Biochemist: We start with a nanobody designed against a gamma-butyrobetaine hydroxylase-like N-terminal domain-containing protein from Pseudomonadota.

Target: MIPENIILSENKKELTLEYGATKSVMSAEFLRVNSPSAEVKGHSPAQKKTVSGKRAVSINSIELVGNYAIKLIFDDGHATGIYTWQYLKELFNGKDKIWKEYITELRKKGLNRD

Starting nanobody: QVQLVESGGGMVQPGGSLRLSCAASGFTFSDYYISWVRRAPGKGPEWVSDINKDGSESWYADSVKGRFTISRDNAKNTLYLQMNSLKPEDTALYYCARNTLRGRIIRWHWGQGTQVTVSS

Predicted complex (target, then binder):
């Protein structure tokens, strides 16, 4: 499923994906901490890193990767995540669960969003 | 004016083959990645395949990998999709498409589409 329009908010803190009449809104922080880059995801689930301190992050810019993905360039210098249309849909579909698990993992490791 | 005109659709039996074409005009075709996108009845658009500017790399959705082949002829401003081993699930309106980034907004452009119907 591809989004028909993709819109970065004026303050650069939210990405909106439009699927017909349905809008999917994800925060820059959520996208940053779930970046599909090898630095964050690793090469297996056991290698996944818990990224913290990203409450204030914004998306400086978006680059097209062919017509199948976007690269998000964050103001913290992270620019290695390539988000496919499928991955973006998966992130939105699981957003509440993924976010809850992330907050739990931060607490467990003595980390925070600041 | 950007134009993308798809052709080559039709009715085929399961296991059959079709070749789709897309004639491009109004832009420098060789400067763009071009896609095939499809819309099944009652569904939103689904990305099928991409090809890079010179045709040296291509990408496919898992559902069509190994069955569909995208290609381009930049001298003729034409995109192709060879579809083999067609399944009823491939029934859709097929579009030739590209996207553009303007500021903070990414928007698709596609043609009128060509209908592919796979049924026995």
């Amino acid at each position: 499923m591809i989004p028909e329009n993709i819109i970065l908010s004026e303050n650069k803190k939210e990405l909106t994906l439009e699927y017909g009449a349905t809008k999917s809104v994800m925060s820059a922080e959520f996208l940053r901490v779930n970046s599909p880059s090898a630095e964050v995801k690793g090469h297996s689930p056991a290698q996944k890193k818990t990224v913290s301190g990203k409450r204030a992050v914004s998306i400086n810019s978006i680059e097209l990767v062919g017509n199948y993905a976007i690269k998000l360039i964050f103001d913290d210098g992270h620019a290695t995540g390539i988000y496919t249309w499928q991955y973006l849909k998966e992130l939105f579909n699981g957003k509440d669960k993924i976010w809850k698990e992330y907050i739990t993992e931060l607490r467990k490791k003595g980390l925070n969003r600041d | 004016q950007v134009q993308l005109v798809e052709s080559g659709g039709g009715m085929v039996q399961p296991g059959g083959s079709l070749r789709l074409s897309c004639a491009a005009s109004g832009f420098t075709f060789s400067d763009y990645y071009i896609s095939w996108v499809r819309r099944a009845p009652g569904k939103g658009p689904e990305w099928v395949s991409d090809i890079n500017k010179d045709g040296s790399e291509s990408w496919y959705a898992d559902s069509v990998k190994g069955r569909f082949t995208i290609s381009r002829d930049n001298a003729k401003n034409t995109l192709y999709l060879q579809m083999n081993s067609l399944k009823p699930e491939d029934t859709a309106l097929y579009y030739c498409a590209r996207n553009t980034l303007r500021g903070r907004i990414i928007r698709w452009h596609w043609g009128q589409g060509t209908q592919v119907t796979v049924s026995s």

How does it sit?

Structural biologist: All structures and outcomes here are computed rather than measured, with binding changes reflecting how a structure prediction model scores each variant's interface. Numbering runs sequentially along each chain, without an antibody scheme.

The binder's CDR3 lies along a target strand, its Arg104 and Ile106 pairing backbones with target Leu8 and Ile6. Binder framework residues meet target Ile2 and Glu4, while all three CDRs gather around target Asn67.

Biochemist: Each trial is compared with the best design so far, the parent sequence. What does T100F in CDR3 do?

Structural biologist: It is predicted to improve binding and joins the parent sequence. Binder Thr100 only grazes target Leu64, and the larger, aromatic phenylalanine does the same, so the contacts don't explain the gain.

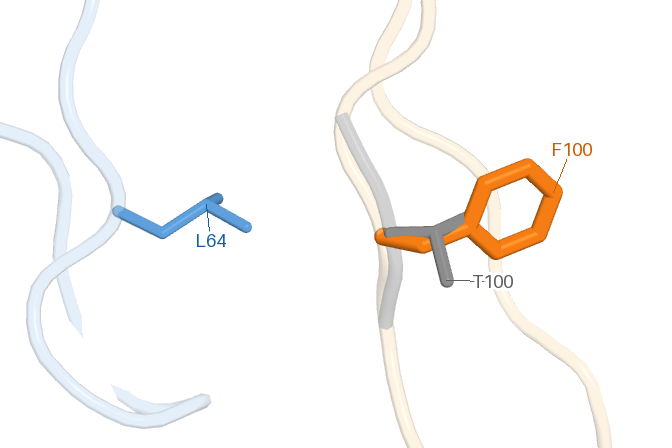
T100F near target Leu64, with the old side chain gray, the new one orange and the target's residues blue. Dashes in these pictures mark polar contacts in a single prediction; only those that persist from model to model count as bonds in the text.

Biochemist: What about Y33R in CDR1?

Structural biologist: That is inferior by the score, so tyrosine stays. Binder Tyr33 rests against target Gly66 and makes a backbone hydrogen bond to target Asn67. Arginine touches both but loses the bond. Binder Asp50 also loses its bond to target Tyr68, and binder Trp59 and Pro45 lose their packing against target Tyr68 and Glu4, respectively. The flat ring may help seat the wider interface.

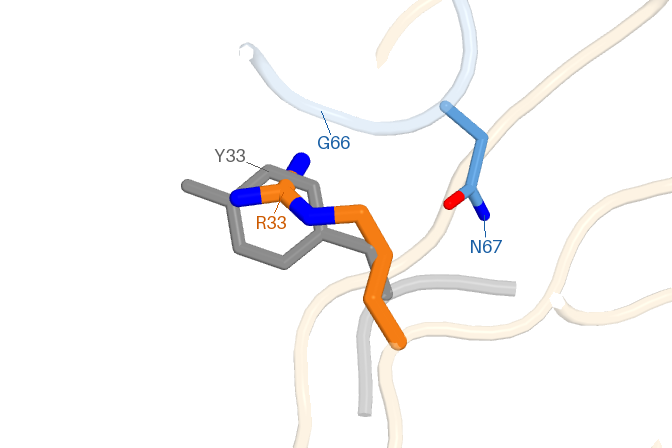
Y33R with target Gly66 and Asn67.

Biochemist: And the neighboring mutation, I34M?

Structural biologist: It is predicted to impair binding and is dropped. Either side chain merely brushes target Asn67, so the contacts offer no reason to prefer branched isoleucine over flexible methionine.

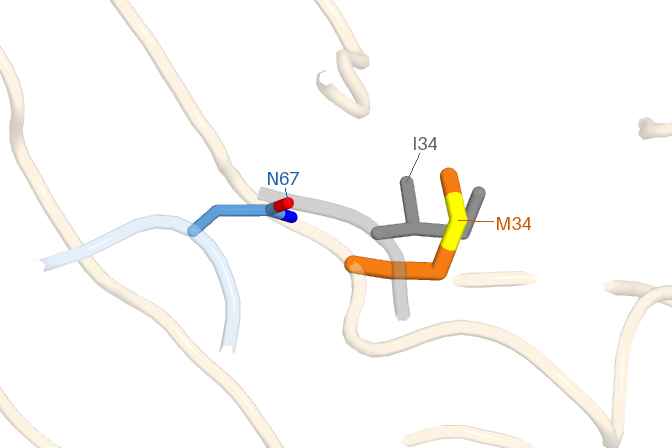
I34M beside target Asn67.

Biochemist: How does W108F in CDR3 fare?

Structural biologist: It is far inferior by the score. Binder Trp108 nestles against target Ile2, Glu4, Asn67 and Trp85 and hydrogen-bonds to the backbone of target Pro3. With phenylalanine, the nanobody cannot be placed reliably. The smaller ring lacks tryptophan's NH donor, so both size and bonding may matter. Tryptophan stays.

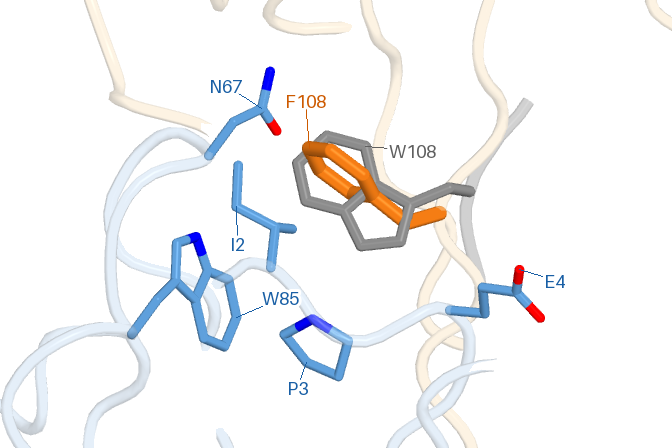
W108F among target Ile2, Pro3, Glu4, Asn67 and Trp85.

Biochemist: What happens with S35H in CDR1?

Structural biologist: It is predicted to impair binding severely, so serine is kept. Binder Ser35 sits against target Asn67 and hydrogen-bonds to it, whereas the histidine variant has no dependable binding geometry. A ring is probably too bulky for the space that the small hydroxyl occupies.

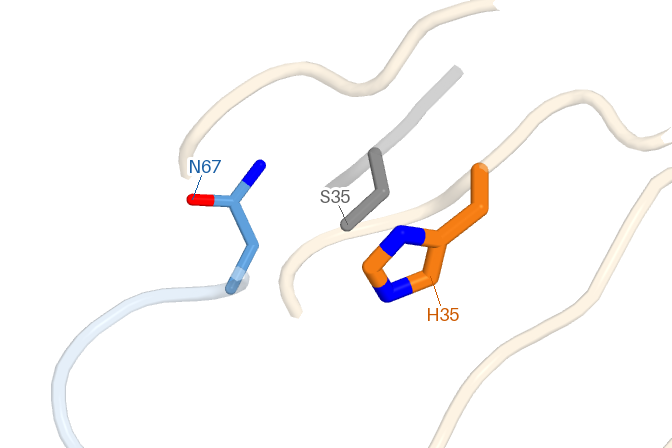
S35H beside target Asn67.

Biochemist: And W59L in CDR2?

Structural biologist: It is about level by the score, and the parent sequence stands. Leucine leans on target Tyr68 as binder Trp59 does, suggesting that a smaller hydrophobic side chain can serve here.

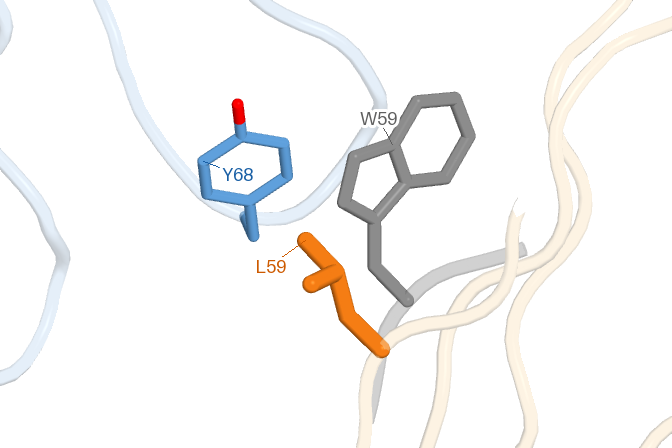
W59L with target Tyr68.

Biochemist: What does W108M do?

Structural biologist: By the score it is far inferior, and it is discarded. The complex becomes uncertain. Methionine is hydrophobic and flexible, but presumably cannot replace the broad ring that meets target Ile2 and Trp85, and its side chain cannot donate the bond to target Pro3.

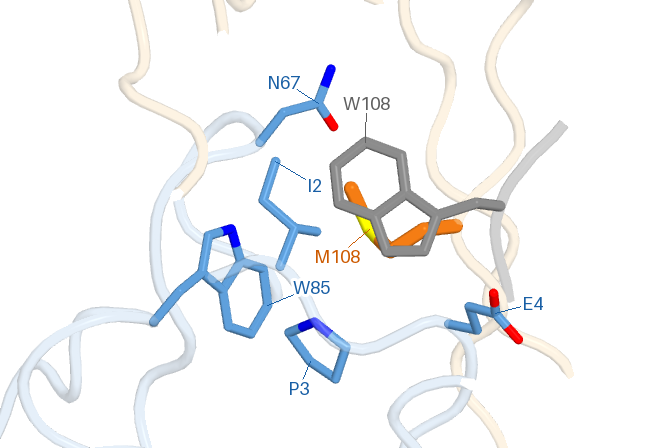
W108M among target Ile2, Pro3, Glu4, Asn67 and Trp85.

Biochemist: And valine there, W108V?

Structural biologist: This mutation is predicted to impair binding greatly and is not kept. No trustworthy arrangement emerges. Short, branched valine probably cannot span the target residues that tryptophan touches.

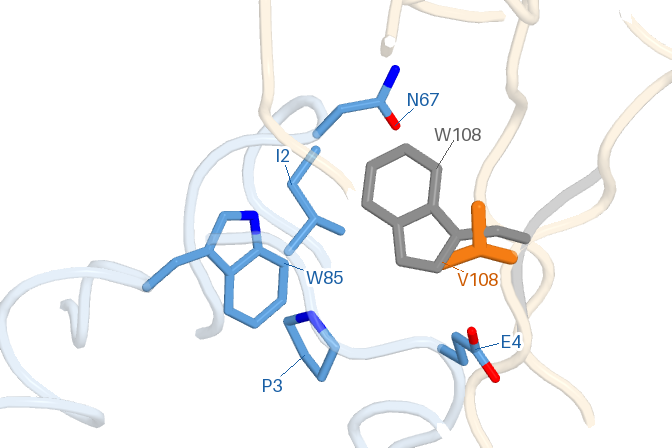
W108V with target Ile2, Pro3, Glu4, Asn67 and Trp85.

Biochemist: Elsewhere in CDR3, how does R104T compare?

Structural biologist: It is far inferior by the score, so arginine remains. Besides pairing backbones with target Leu8, binder Arg104 bonds to that backbone through its side chain and lies along target Leu8, Ser9 and Glu10. Threonine leaves the docking in doubt, perhaps because it is too short to make those side-chain contacts.

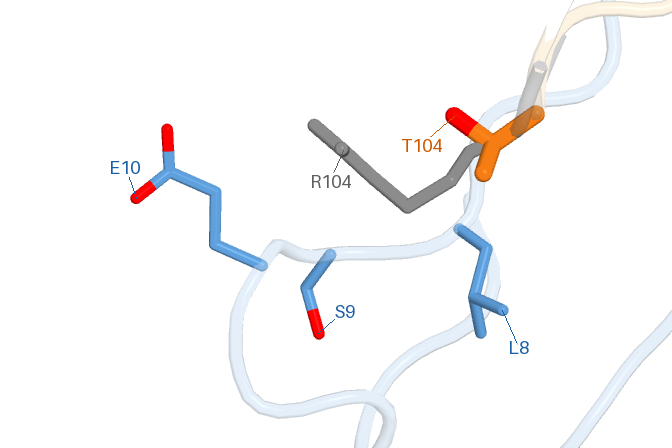
R104T near target Leu8, Ser9 and Glu10.

Biochemist: What about W108L?

Structural biologist: It is predicted to impair binding sharply and is set aside. The placement is too uncertain to assign new contacts. Leucine offers neither tryptophan's flat surface nor its bond to target Pro3, suggesting that hydrophobicity alone is insufficient.

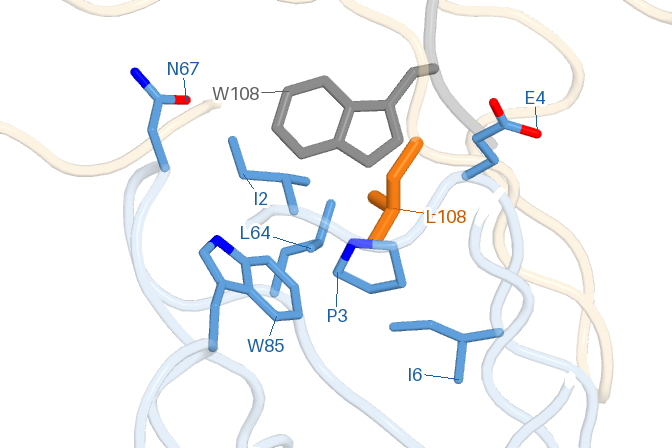
W108L among target Ile2, Pro3, Glu4, Ile6, Leu64, Asn67 and Trp85.

Biochemist: How does N99A in CDR3 turn out?

Structural biologist: It is superior by the score and enters the parent sequence alongside T100F. Like binder Asn99, alanine touches target Leu64 and Asn67 and bonds to the latter through its own backbone, although binder Leu101 loses contact with target Leu64. The amide seems dispensable. Removing it may reduce the cost of burying a polar group, but no new contact accounts for the gain.

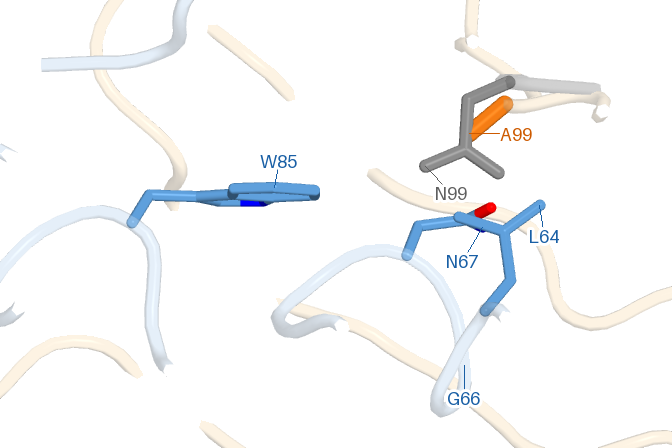
N99A with target Leu64, Gly66, Asn67 and Trp85.

Biochemist: What does I34M do in this new parent sequence?

Structural biologist: Predicted binding is essentially unchanged, so isoleucine stays. Both residues again just skim target Asn67. A salt bridge appears between binder Arg104 and target Glu10, without evident benefit. The same mutation is unfavorable in the earlier background, so its effect seems to depend on context.

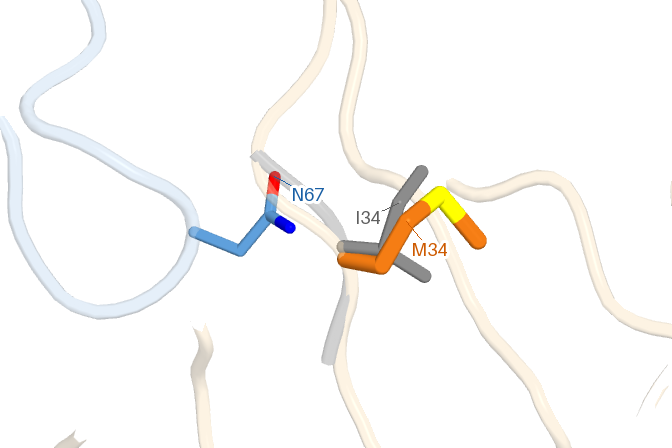
I34M in the Ala99 background, beside target Asn67.

Biochemist: And the reversal, F100T?

Structural biologist: Restoring threonine is predicted to impair binding, so phenylalanine is retained. Both make only glancing contact with target Leu64, but with threonine, binder Ala99 no longer rests against target Asn67. Phenylalanine may act indirectly by shaping CDR3.

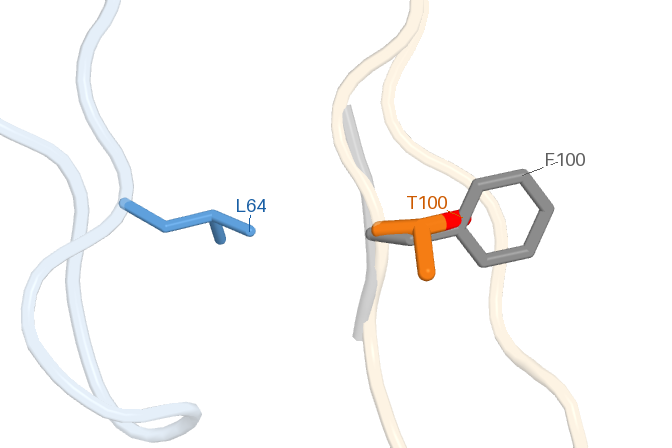
F100T near target Leu64.

Biochemist: How does R104M fare?

Structural biologist: It is far inferior by the score and is dropped. Methionine keeps the backbone pairing and packing with target Leu8 and reaches target Lys12, but loses the side-chain hydrogen bond and the contacts with target Ser9 and Glu10. Taken with the threonine trial, this suggests that the site needs both length and a hydrogen-bond donor.

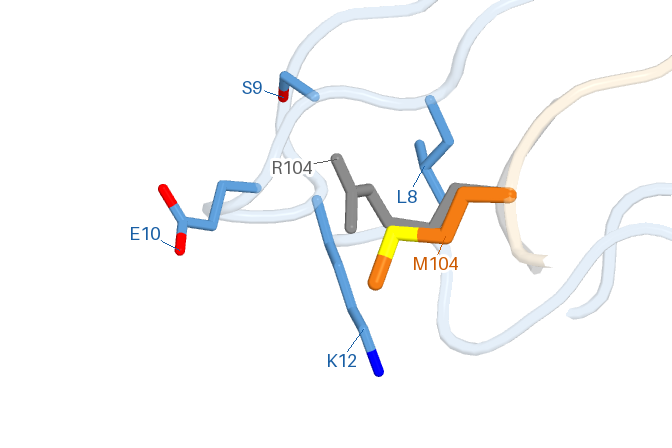
R104M with target Leu8, Ser9, Glu10 and Lys12.

Biochemist: What comes of D50Q in CDR2?

Structural biologist: It is predicted to impair binding, so aspartate stays. Binder Asp50 hydrogen-bonds to the backbones of target Asn67 and Tyr68. Glutamine still touches both but bonds only to Asn67. Binder Trp47 also loses its packing against target Tyr68, as does binder Ala99 against target Asn67. The longer, neutral side chain may fit this loop less snugly.

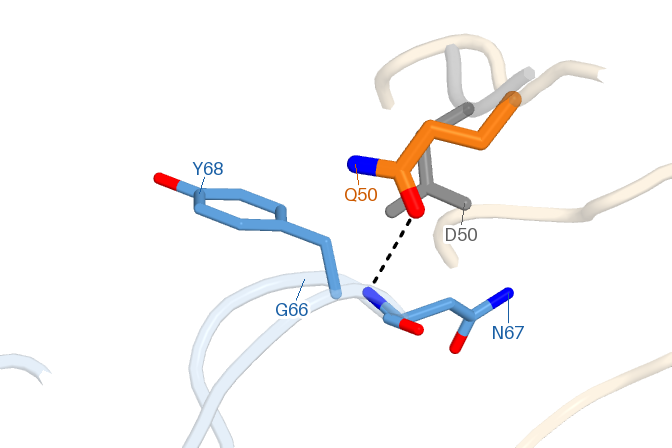
D50Q near target Gly66, Asn67 and Tyr68.

Biochemist: And W108S?

Structural biologist: That variant is far inferior by the score, leaving the parent sequence as it is. Its position on the target is unresolved. Serine can donate a hydrogen bond, but is probably too small to reach target Pro3 or fill the space tryptophan leaves.

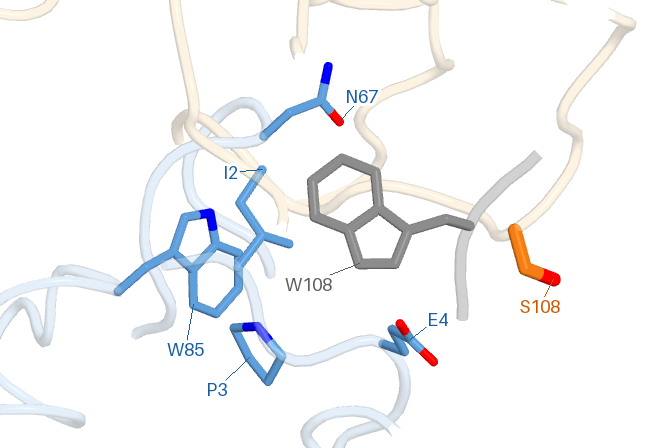
W108S laid onto the earlier design's pose, with target Ile2, Pro3, Glu4, Asn67 and Trp85.

Biochemist: What does E57R in CDR2 do?

Structural biologist: It is predicted to improve binding and is carried forward. Neither binder Glu57 nor the arginine keeps a consistent contact with the target, so contacts don't explain this. Swapping a negative charge for a positive one might help at longer range, but that is conjecture.

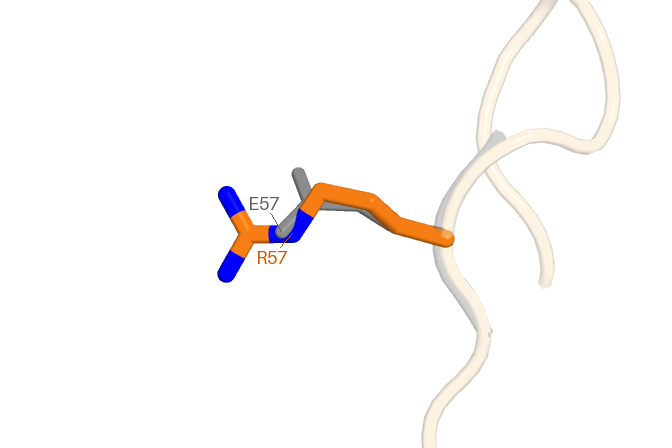
E57R, with no target residue close enough to be drawn.

Biochemist: Which design is best overall?

Structural biologist: The one combining E57R, N99A and T100F, which is far superior to the start by the score and has a confidently predicted interface.

Its sequence is: QVQLVESGGGMVQPGGSLRLSCAASGFTFSDYYISWVRRAPGKGPEWVSDINKDGSRSWYADSVKGRFTISRDNAKNTLYLQMNSLKPEDTALYYCARAFLRGRIIRWHWGQGTQVTVSS

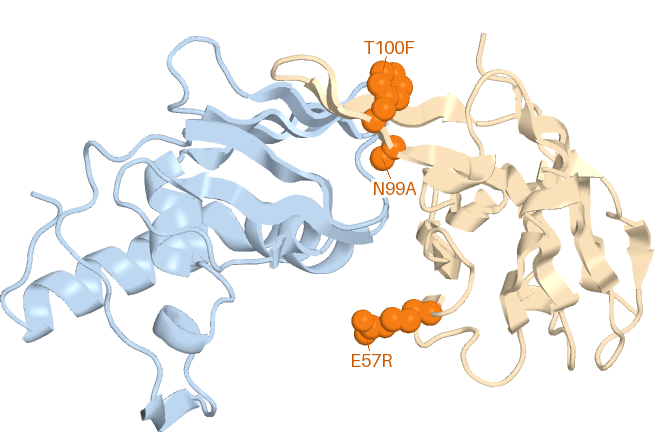
The final complex, with the target pale blue, the binder pale orange and the side chains that differ from the start as orange spheres.

Biochemist: So what does this target want from a binder?

Structural biologist: The predictions favor a CDR3 paired with the target strand from Ile6 to Leu8 and anchored by two side chains. Binder Trp108 supplies a broad ring against target Ile2 and Trp85 and a donor for the Pro3 backbone. Binder Arg104 supplies reach and a donor for the target's Leu8 backbone.

Around target Asn67 and Tyr68, they favor a binder with aromatic Tyr33, small polar Ser35, short acidic Asp50 and compact Ala99, while position 59 accepts tryptophan or leucine. Binder Phe100 and Arg57 are preferred despite little or no direct contact. The framework's packing around target Ile2 and the salt bridge from binder Arg39 to target Glu4 persist, though no mutation tests them.

Above all, the predictions argue against shrinking binder Trp108, giving up Arg104's long polar side chain or putting a bulky residue in place of Ser35.